Nanobody substitutions at the interface with ribosomal protein bS6

Target, the bacterial small ribosomal subunit protein bS6: MRDYELVLLVSPDVGDEGFPATVERVSKFIQDRGGEIKNVDQWGRRRLAYQIRRFNEGFYAVTHFSLEPNEVRSLEGNLDLAEDILRHLVVRHEEVPPPPPRRERAPASAQADAPSGKE

Starting nanobody: QVQLVESGGGLVQAGGSLRLSCAASGFTEIIYMGAWYRQAPGKEREWVAAIFIASGSTRYADSVKGRFTISRDNAKNTVYLQMNSLKPEDTAVYYCNVVALDPGLELYDYWGQGTQVTVSA

Here is the predicted structure of the unmutated complex.
Amino acid sequence: MRDYELVLLVSPDVGDEGFPATVERVSKFIQDRGGEIKNVDQWGRRRLAYQIRRFNEGFYAVTHFSLEPNEVRSLEGNLDLAEDILRHLVVRHEEVPPPPPRRERAPASAQADAPSGKE
Amino acid sequence: QVQLVESGGGLVQAGGSLRLSCAASGFTEIIYMGAWYRQAPGKEREWVAAIFIASGSTRYADSVKGRFTISRDNAKNTVYLQMNSLKPEDTAVYYCNVVALDPGLELYDYWGQGTQVTVSA
């Protein structure tokens, strides 16, 4: 058992009532594989800095959970196939901050380069 | 525009305490993690502490464990570092780091300008 955080970007097409259901479905999948849900933070609907699959918005959730490392591939495979999940990221707690080769980005003002006219 | 504003550095005697603050503004991305790094003259920058913004879970470098506490106030978009039992070896420029997520869930680092902490014997 190791601790992880799962970040989900969920399709806005699920709607406000569907978002909690999507999160619950993922939580149940984790539990069904012997995992434990320690915290769920539903950040809700957010405007996206750039478009994902024609969407300018999406729902974000962050789940803190424990799971056997050999089951994480199963979780990620399940998330890859879900039509209502636009993106997912699993981060290990013991790799915070991530070890090298993590690279520093340009200064904050330079990294905020958005499509012309946005800033 | 994105800004990270650090404050709270200064000169303190060994055994003393300081509290650093890092106020974040202008983010259109999701702030995922806050962290503190430090760099002493002639040395490489080293990680000190990190906090997951959503859960509040924390991690520390061994050299500061038990003496430093990282925390956050999500309403103010601010990350803190409480530094207790300071030693001369803690003398460094302390940098705030924010890790943000773009919509593709790629991780990006943002850095503050740094605040000097000097611990005298």

The site spanned a sheet of the target (including Glu5, Val7, Trp43, Val62 and Leu89), the loop from Leu48 to Ile52, and the tail from His93 onward. The nanobody's CDR1 and CDR2 met the sheet, CDR3 lay between sheet and loop, and framework residues helped cover the tail. Numbering is sequential along each chain rather than by an antibody scheme.

All structures and binding outcomes here were computational predictions, not measurements. Each variant was built on the best design so far, the incumbent, and every substitution was in the nanobody.

1. P103W+G104D changed the middle of CDR3, where Pro103 rested against target Leu48, Ala49, Tyr50 and Ile52 and the Gly104 backbone hydrogen-bonded to target Tyr50. Benchmarked against the incumbent, the variant ranked far lower for predicted binding. The model could not place it with confidence. A bulky indole and a new charge may have been too much for this largely nonpolar loop, though their effects could not be separated.

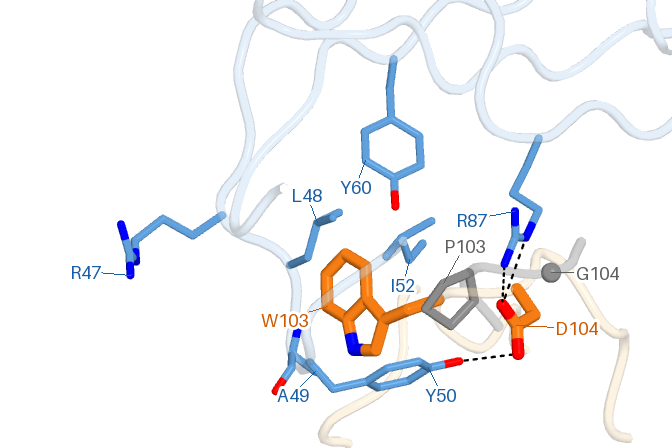
P103W+G104D beside target residues 47 to 50, Ile52, Tyr60 and Arg87, with old side chains in gray, new ones in orange and target residues in blue. Throughout, dashed lines are the polar contacts of just the one model drawn; some don't hold up in repeat predictions, and the text doesn't count them.

2. I31A+Y108D altered Ile31 in CDR1, which only grazed target Trp43, and Tyr108 in CDR3, which lay against target Arg105. In simulations of the complex, the variant was predicted to bind less favorably than the incumbent. Ala31 still grazed Trp43, Asp108 found no lasting partner, and the pose shifted. An acid offered near an arginine had not produced a salt bridge.

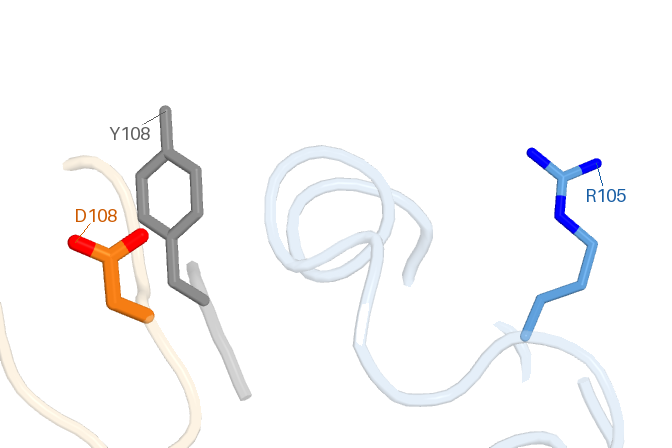
Y108D with target Arg105.

3. Y110F removed a hydroxyl from a CDR3 residue with no stable target contact. Against the incumbent, predicted binding was about a tie. Phe110 also stayed clear of the target, so the hydroxyl probably mattered little to the interface.

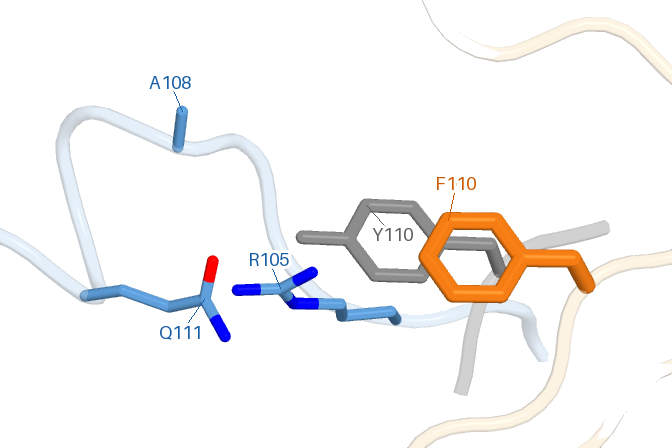
Y110F with target Arg105, Ala108 and Gln111.

4. I30L+Y108D paired the same Tyr108 substitution with a change to Ile30 in CDR1, which touched target Trp43, Arg46 and Tyr60. The variant ranked about level with the incumbent for predicted binding. Leu30 kept both aromatic partners but not Arg46, Asp108 again had none, the pose shifted, and nanobody Leu107 left target Leu89. This hinted that I31A contributed to the drop in variant 2, although Leu30 could instead have offset a cost of Asp108.

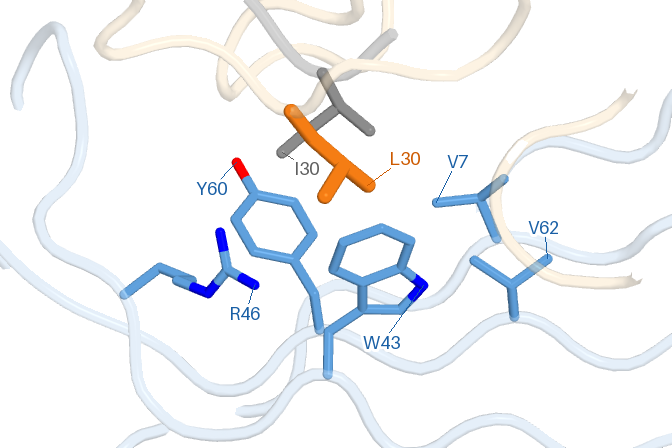
I30L with target Val7, Trp43, Arg46, Tyr60 and Val62.

5. S55K replaced a CDR2 serine that hydrogen-bonded to target Glu5. In the modelled complex, the variant was predicted to bind less favorably than the incumbent. Lys55 formed a salt bridge with Glu5 and a hydrogen bond to target His93, and nanobody Thr28 reached target Ala49. However, nanobody Tyr32, Phe52 and Ala54 lost their contacts with target Val7, His93 and Val62, respectively. Accommodating the long side chain probably cost more than the charge pair returned.

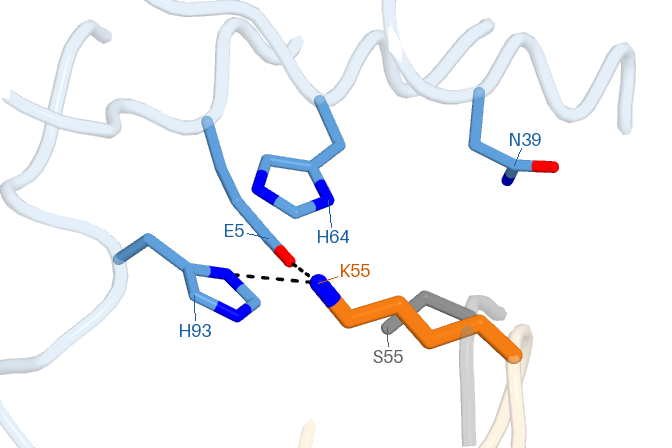
S55K with target Glu5, Asn39, His64 and His93.

6. D102F changed a CDR3 aspartate that both packed against and hydrogen-bonded to target Tyr50. On predicted binding, the advantage went to the incumbent. Phe102 touched target Ala49 and Tyr50 but could not supply the hydrogen bond, which was the likely cost. Contacts along the target's tail also rearranged: nanobody Trp47 replaced Met33 on Val96, and nanobody Arg59 bonded to the backbone of His93 and Glu94.

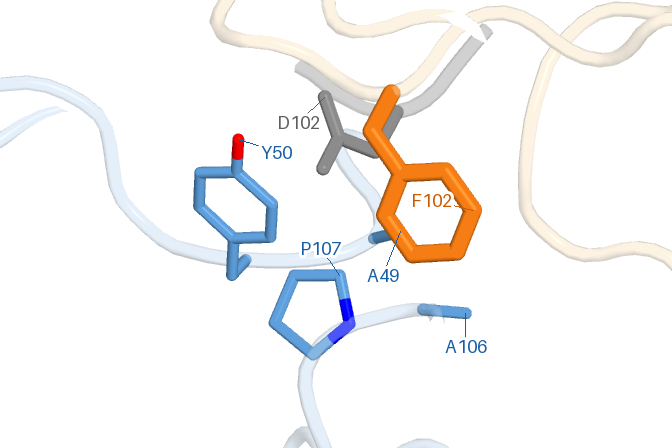
D102F with target Ala49, Tyr50, Ala106 and Pro107.

7. P103N put a polar residue in place of the proline nestled against the target's Leu48 to Ile52 loop. Compared with the incumbent, it ranked lower for predicted binding. Asn103 kept the packing and added hydrogen bonds to the backbone of target Ala49 and Tyr50, but nanobody Asp102 lost its bond to Tyr50. Proline's rigid ring may have been holding its neighbor in position.

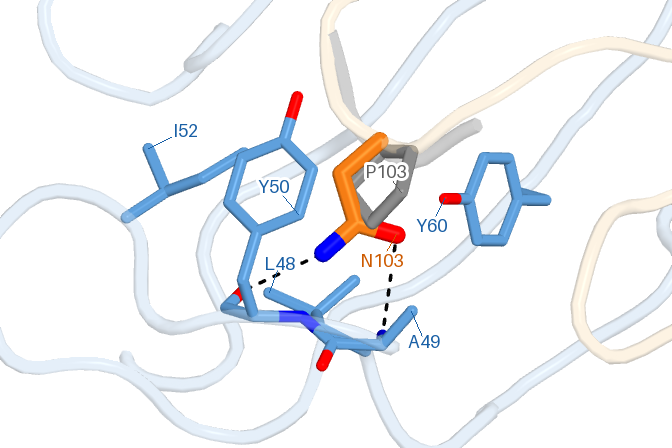
P103N with target Leu48, Ala49, Tyr50, Ile52 and Tyr60.

8. F52W enlarged the CDR2 aromatic that sat against target Glu5, His93 and Val96. In simulations, the variant was predicted to bind about as favorably as the incumbent. Trp52 kept the same partners, and framework Trp47 picked up target Pro98. The spot apparently had room for a larger ring without rewarding it.

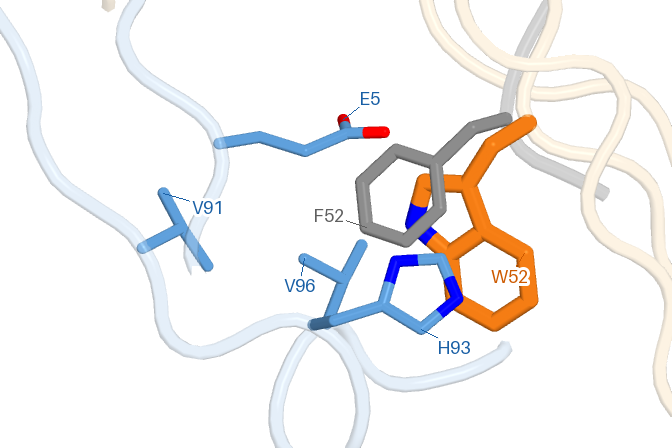
F52W with target Glu5, Val91, His93 and Val96.

9. D102E+G104S changed two CDR3 residues that hydrogen-bonded to target Tyr50, the glycine through its backbone. Predicted binding came out roughly even with the incumbent. Both bonds survived, Glu102 added a salt bridge to target Arg105, and Ser104 added packing and a further bond to Tyr50. Nanobody Arg59 also bonded to the backbone of target His93. The new polar contacts may only have repaid the cost of displacing water.

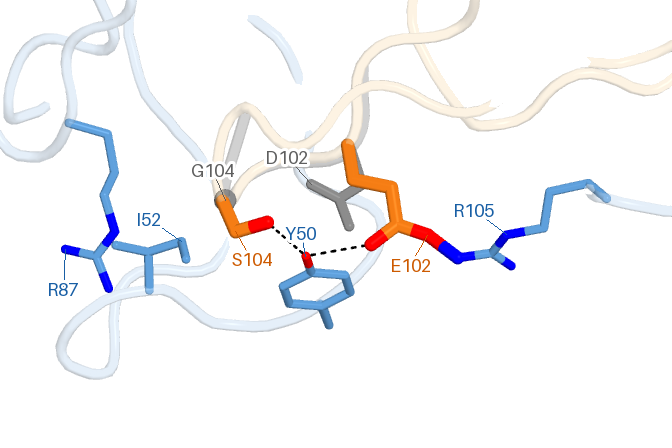
D102E+G104S with target Tyr50, Ile52, Arg87 and Arg105.

10. I31R+E106R placed arginines at Ile31, at the fringe of target Trp43, and at Glu106 in CDR3, which had no consistent partner. Benchmarked against the incumbent, the variant ranked about equally for predicted binding. Arg31 remained peripheral and Arg106 hydrogen-bonded to target Tyr50, while the pose shifted and nanobody Met33 reached target Pro98. Both substitutions could have been neutral, or they could have cancelled.

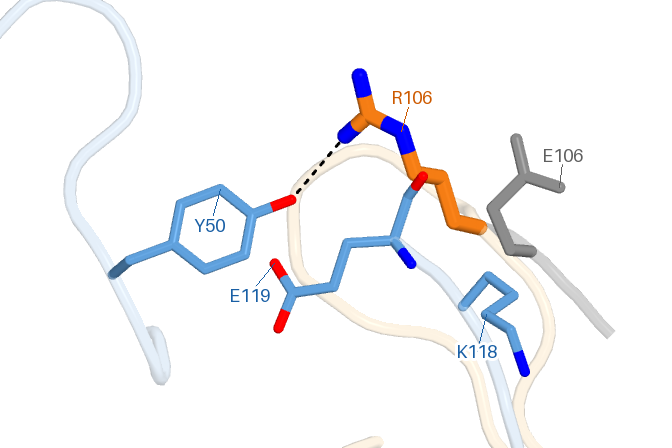
E106R with target Tyr50, Lys118 and Glu119.

11. S55H+L101W enlarged Ser55, the hydrogen-bond partner of target Glu5, and Leu101 in CDR3, which lay on target Val7. In simulations, the variant was predicted to bind far less favorably than the incumbent. No reliable pose emerged. Crowding against the sheet was a plausible cause, and would fit the lysine result at position 55, but either ring could have been responsible.

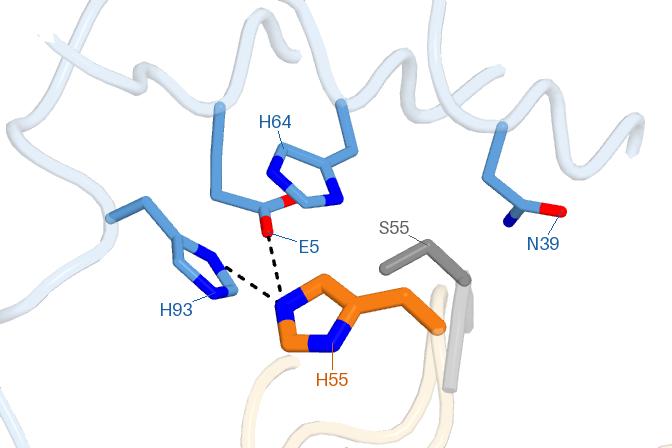
S55H with target Glu5, Asn39, His64 and His93.

12. R59D reversed the charge of a CDR2 residue that lightly brushed target His93, Glu94 and Val96. The predicted binding comparison favored the incumbent. Asp59 made no persistent contact, and nanobody Leu107 came off target Leu89. An acid was probably unwelcome near Glu94, and it could not donate the hydrogen bonds to the target's backbone that arginine had made in variants 6 and 9.

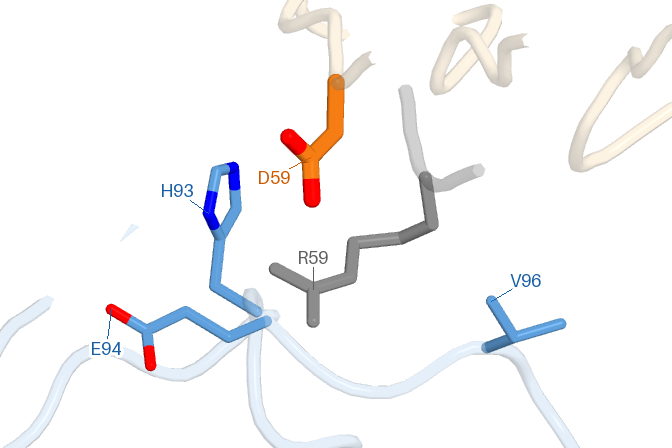
R59D with target His93, Glu94 and Val96.

13. Y32F removed the hydroxyl from a CDR1 tyrosine that hydrogen-bonded to target Glu5 and rested on target Val7. Against the incumbent, the variant ranked far higher for predicted binding and took its place. Phe32 packed against target Glu5, Val7 and Val91. In CDR2, Ser55 gained contact with target Asn39 and His64, and Ser57 hydrogen-bonded to His64, while CDR1 Ile30 lost target Arg46. Without the hydroxyl, the ring probably settled better on the valines and let CDR2 close on the sheet.

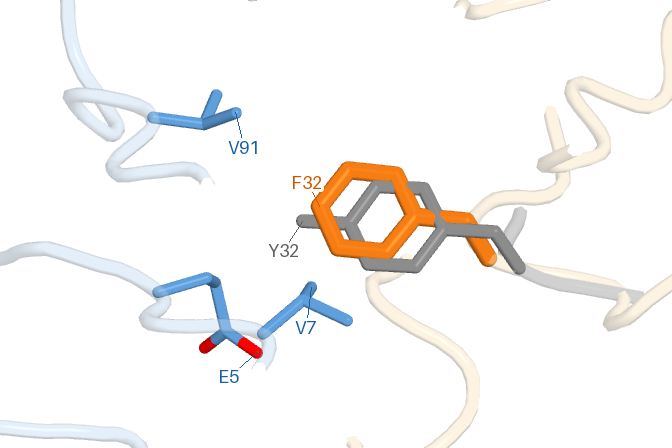
Y32F with target Glu5, Val7 and Val91.

14. P103E+L105H, made on the Y32F design, replaced the proline against the target's Tyr50 loop and the CDR3 leucine that touched target Val7, Arg87, His88 and Leu89. The variant was computed to bind far less favorably than the incumbent. Its pose was too uncertain to read contacts from. Two nonpolar anchors had become polar together, which likely explained the result without showing which mattered more.

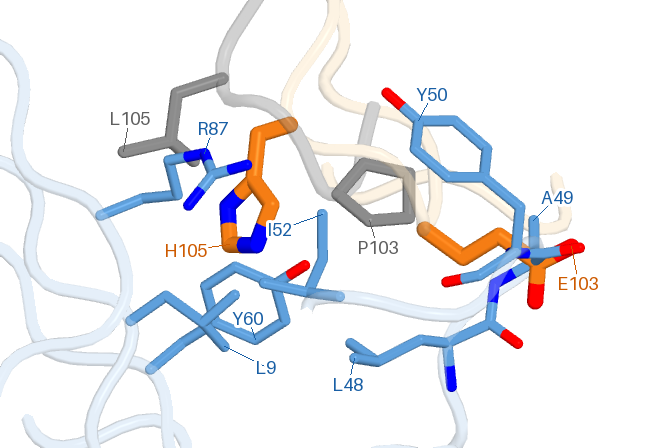
P103E+L105H laid onto the incumbent's pose, with target Leu9, Leu48, Ala49, Tyr50, Ile52, Tyr60 and Arg87.

15. F52K swapped the ring lying against target Glu5, His93 and Val96 for a flexible cation. In predicted binding, the incumbent held a large advantage. Lys52 salt-bridged to Glu5 and bonded to the His93 backbone, but no longer covered Val96. Nanobody Met33 moved from target Val96 to Pro97, Trp47 lost Pro97, and Phe32 lost Glu5. Since tryptophan had been tolerated, a broad ring seemed to be what held this cluster together.

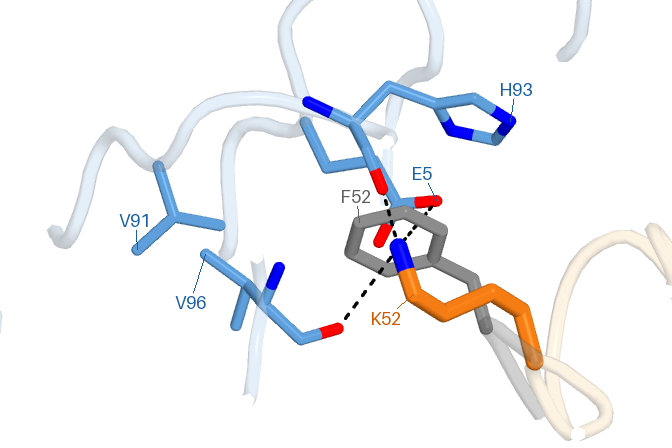
F52K with target Glu5, Val91, His93 and Val96.

16. A54S+E106R changed Ala54 in CDR2, which touched target Asp41, Trp43 and Val62, along with the unpartnered Glu106. The variant ranked higher than the incumbent for predicted binding, and both substitutions were carried forward. Ser54 hydrogen-bonded to Asp41 and still sat against Asp41 and Val62, though not Trp43. Arg106 only skimmed target Glu119. A small donor beside a carboxylate was the more obvious explanation, but neither substitution was tested alone.

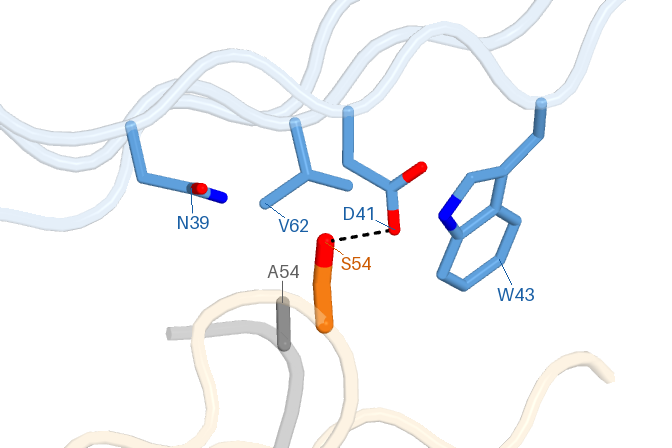
A54S with target Asn39, Asp41, Trp43 and Val62.

17. D109Y replaced a CDR3 aspartate that was only marginally in contact with target Arg105. In simulations, the variant was predicted to bind about as well as the incumbent. Tyr109 lay against target Pro98 and Pro99, while nanobody Leu107 lost target Leu89. Contact with this probably flexible tail may have been worth little, or the gain and loss may have balanced.

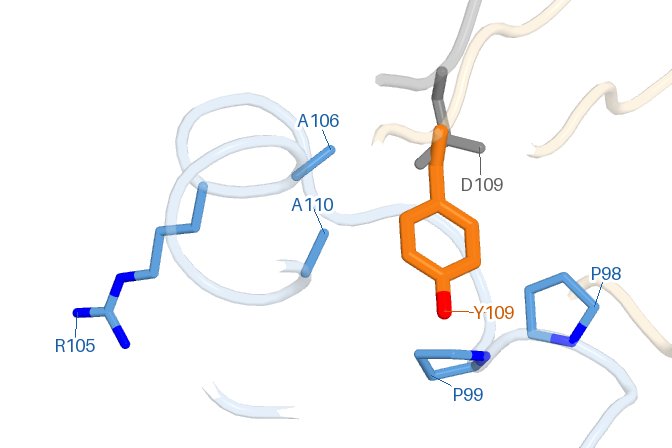
D109Y with target Pro98, Pro99, Arg105, Ala106 and Ala110.

18. F32K+F52V removed both rings flanking target Glu5: Phe32, which also touched target Val7 and Val91, and Phe52, which also touched target His93 and Val96. Predicted binding favored the incumbent by a wide margin. The model found no dependable placement. Lysine presumably suited the valines poorly and valine was too small to replace a ring, consistent with the earlier single substitutions at these positions.

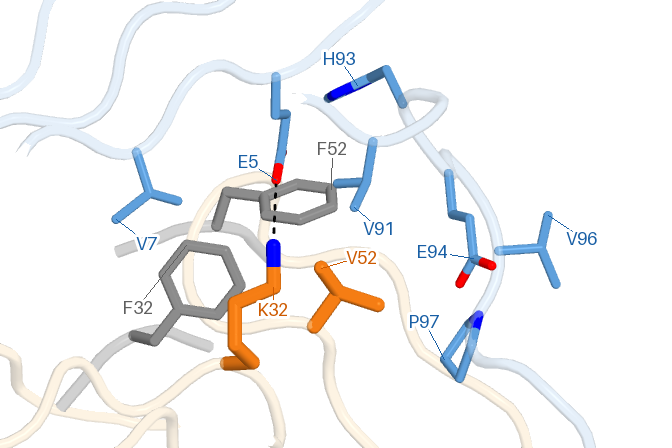
F32K+F52V with target Glu5, Val7, Val91, His93, Glu94, Val96 and Pro97.

19. E29F+G104L put nonpolar side chains at Glu29 in CDR1, which had no regular target contact, and Gly104, whose backbone bonded to target Tyr50. Benchmarked against the incumbent, the variant ranked higher for predicted binding and was kept. Phe29 reached target Ala49, and Leu104 packed against target Tyr50, Ile52 and Arg87, without the backbone bond. Nanobody Leu101 took over from Leu107 on target Leu89. Both substitutions plausibly buried more nonpolar surface around the loop, so neither could take sole credit.

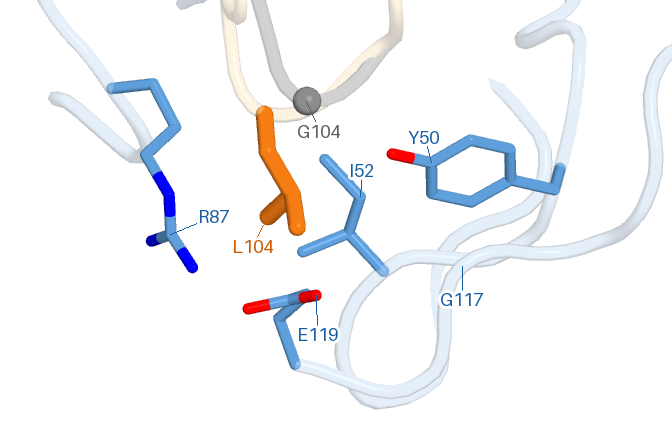
G104L with target Tyr50, Ile52, Arg87, Gly117 and Glu119.

The best design overall carried E29F+Y32F+A54S+G104L+E106R. It ranked far above the starting nanobody for predicted binding, with a confidently modelled interface.

Final sequence: QVQLVESGGGLVQAGGSLRLSCAASGFTFIIFMGAWYRQAPGKEREWVAAIFISSGSTRYADSVKGRFTISRDNAKNTVYLQMNSLKPEDTAVYYCNVVALDPLLRLYDYWGQGTQVTVSA

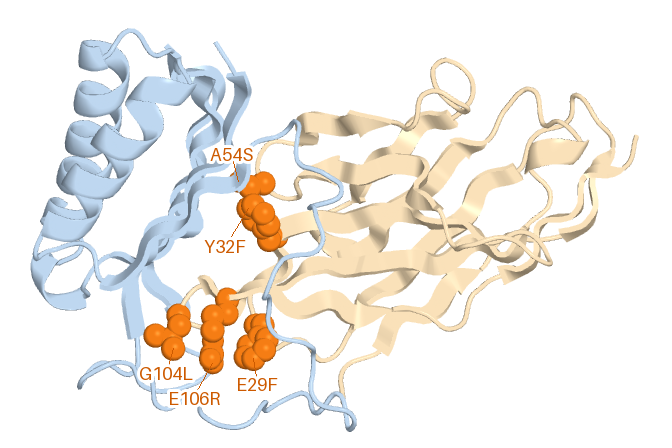
The whole final complex, with the target in pale blue, the nanobody in pale orange and the side chains that differ from the start as orange spheres.

On the target's sheet, the predictions favored nonpolar cover for Val7, Leu89 and Val91. Phenylalanine at nanobody position 32 was the clearest gain, alongside the retained Leu101 and Leu105. They also favored an aromatic at position 52 against target His93 and Val96, and tolerated either isoleucine or leucine at position 30 against target Trp43 and Tyr60. The sheet's polar residues were best served by small partners, with nanobody Ser54, Ser55 and Ser57 bonding to target Asp41, Glu5 and His64, respectively.

At the target's Tyr50 loop, the predictions favored proline at nanobody position 103 and a hydrogen-bonding acid at 102, with Phe29 and Leu104 beneficial as a pair. Along the tail, they preferred arginine to aspartate at position 59, while extra contacts farther out brought no clear gain.

The changes they disfavored were lysines at positions 52 and 55, despite their salt bridges to target Glu5, and paired substitutions that put bulky rings or polar groups into the closely packed positions. Added hydrogen bonds and salt bridges did not improve predicted binding when the surrounding contacts were given up to make them.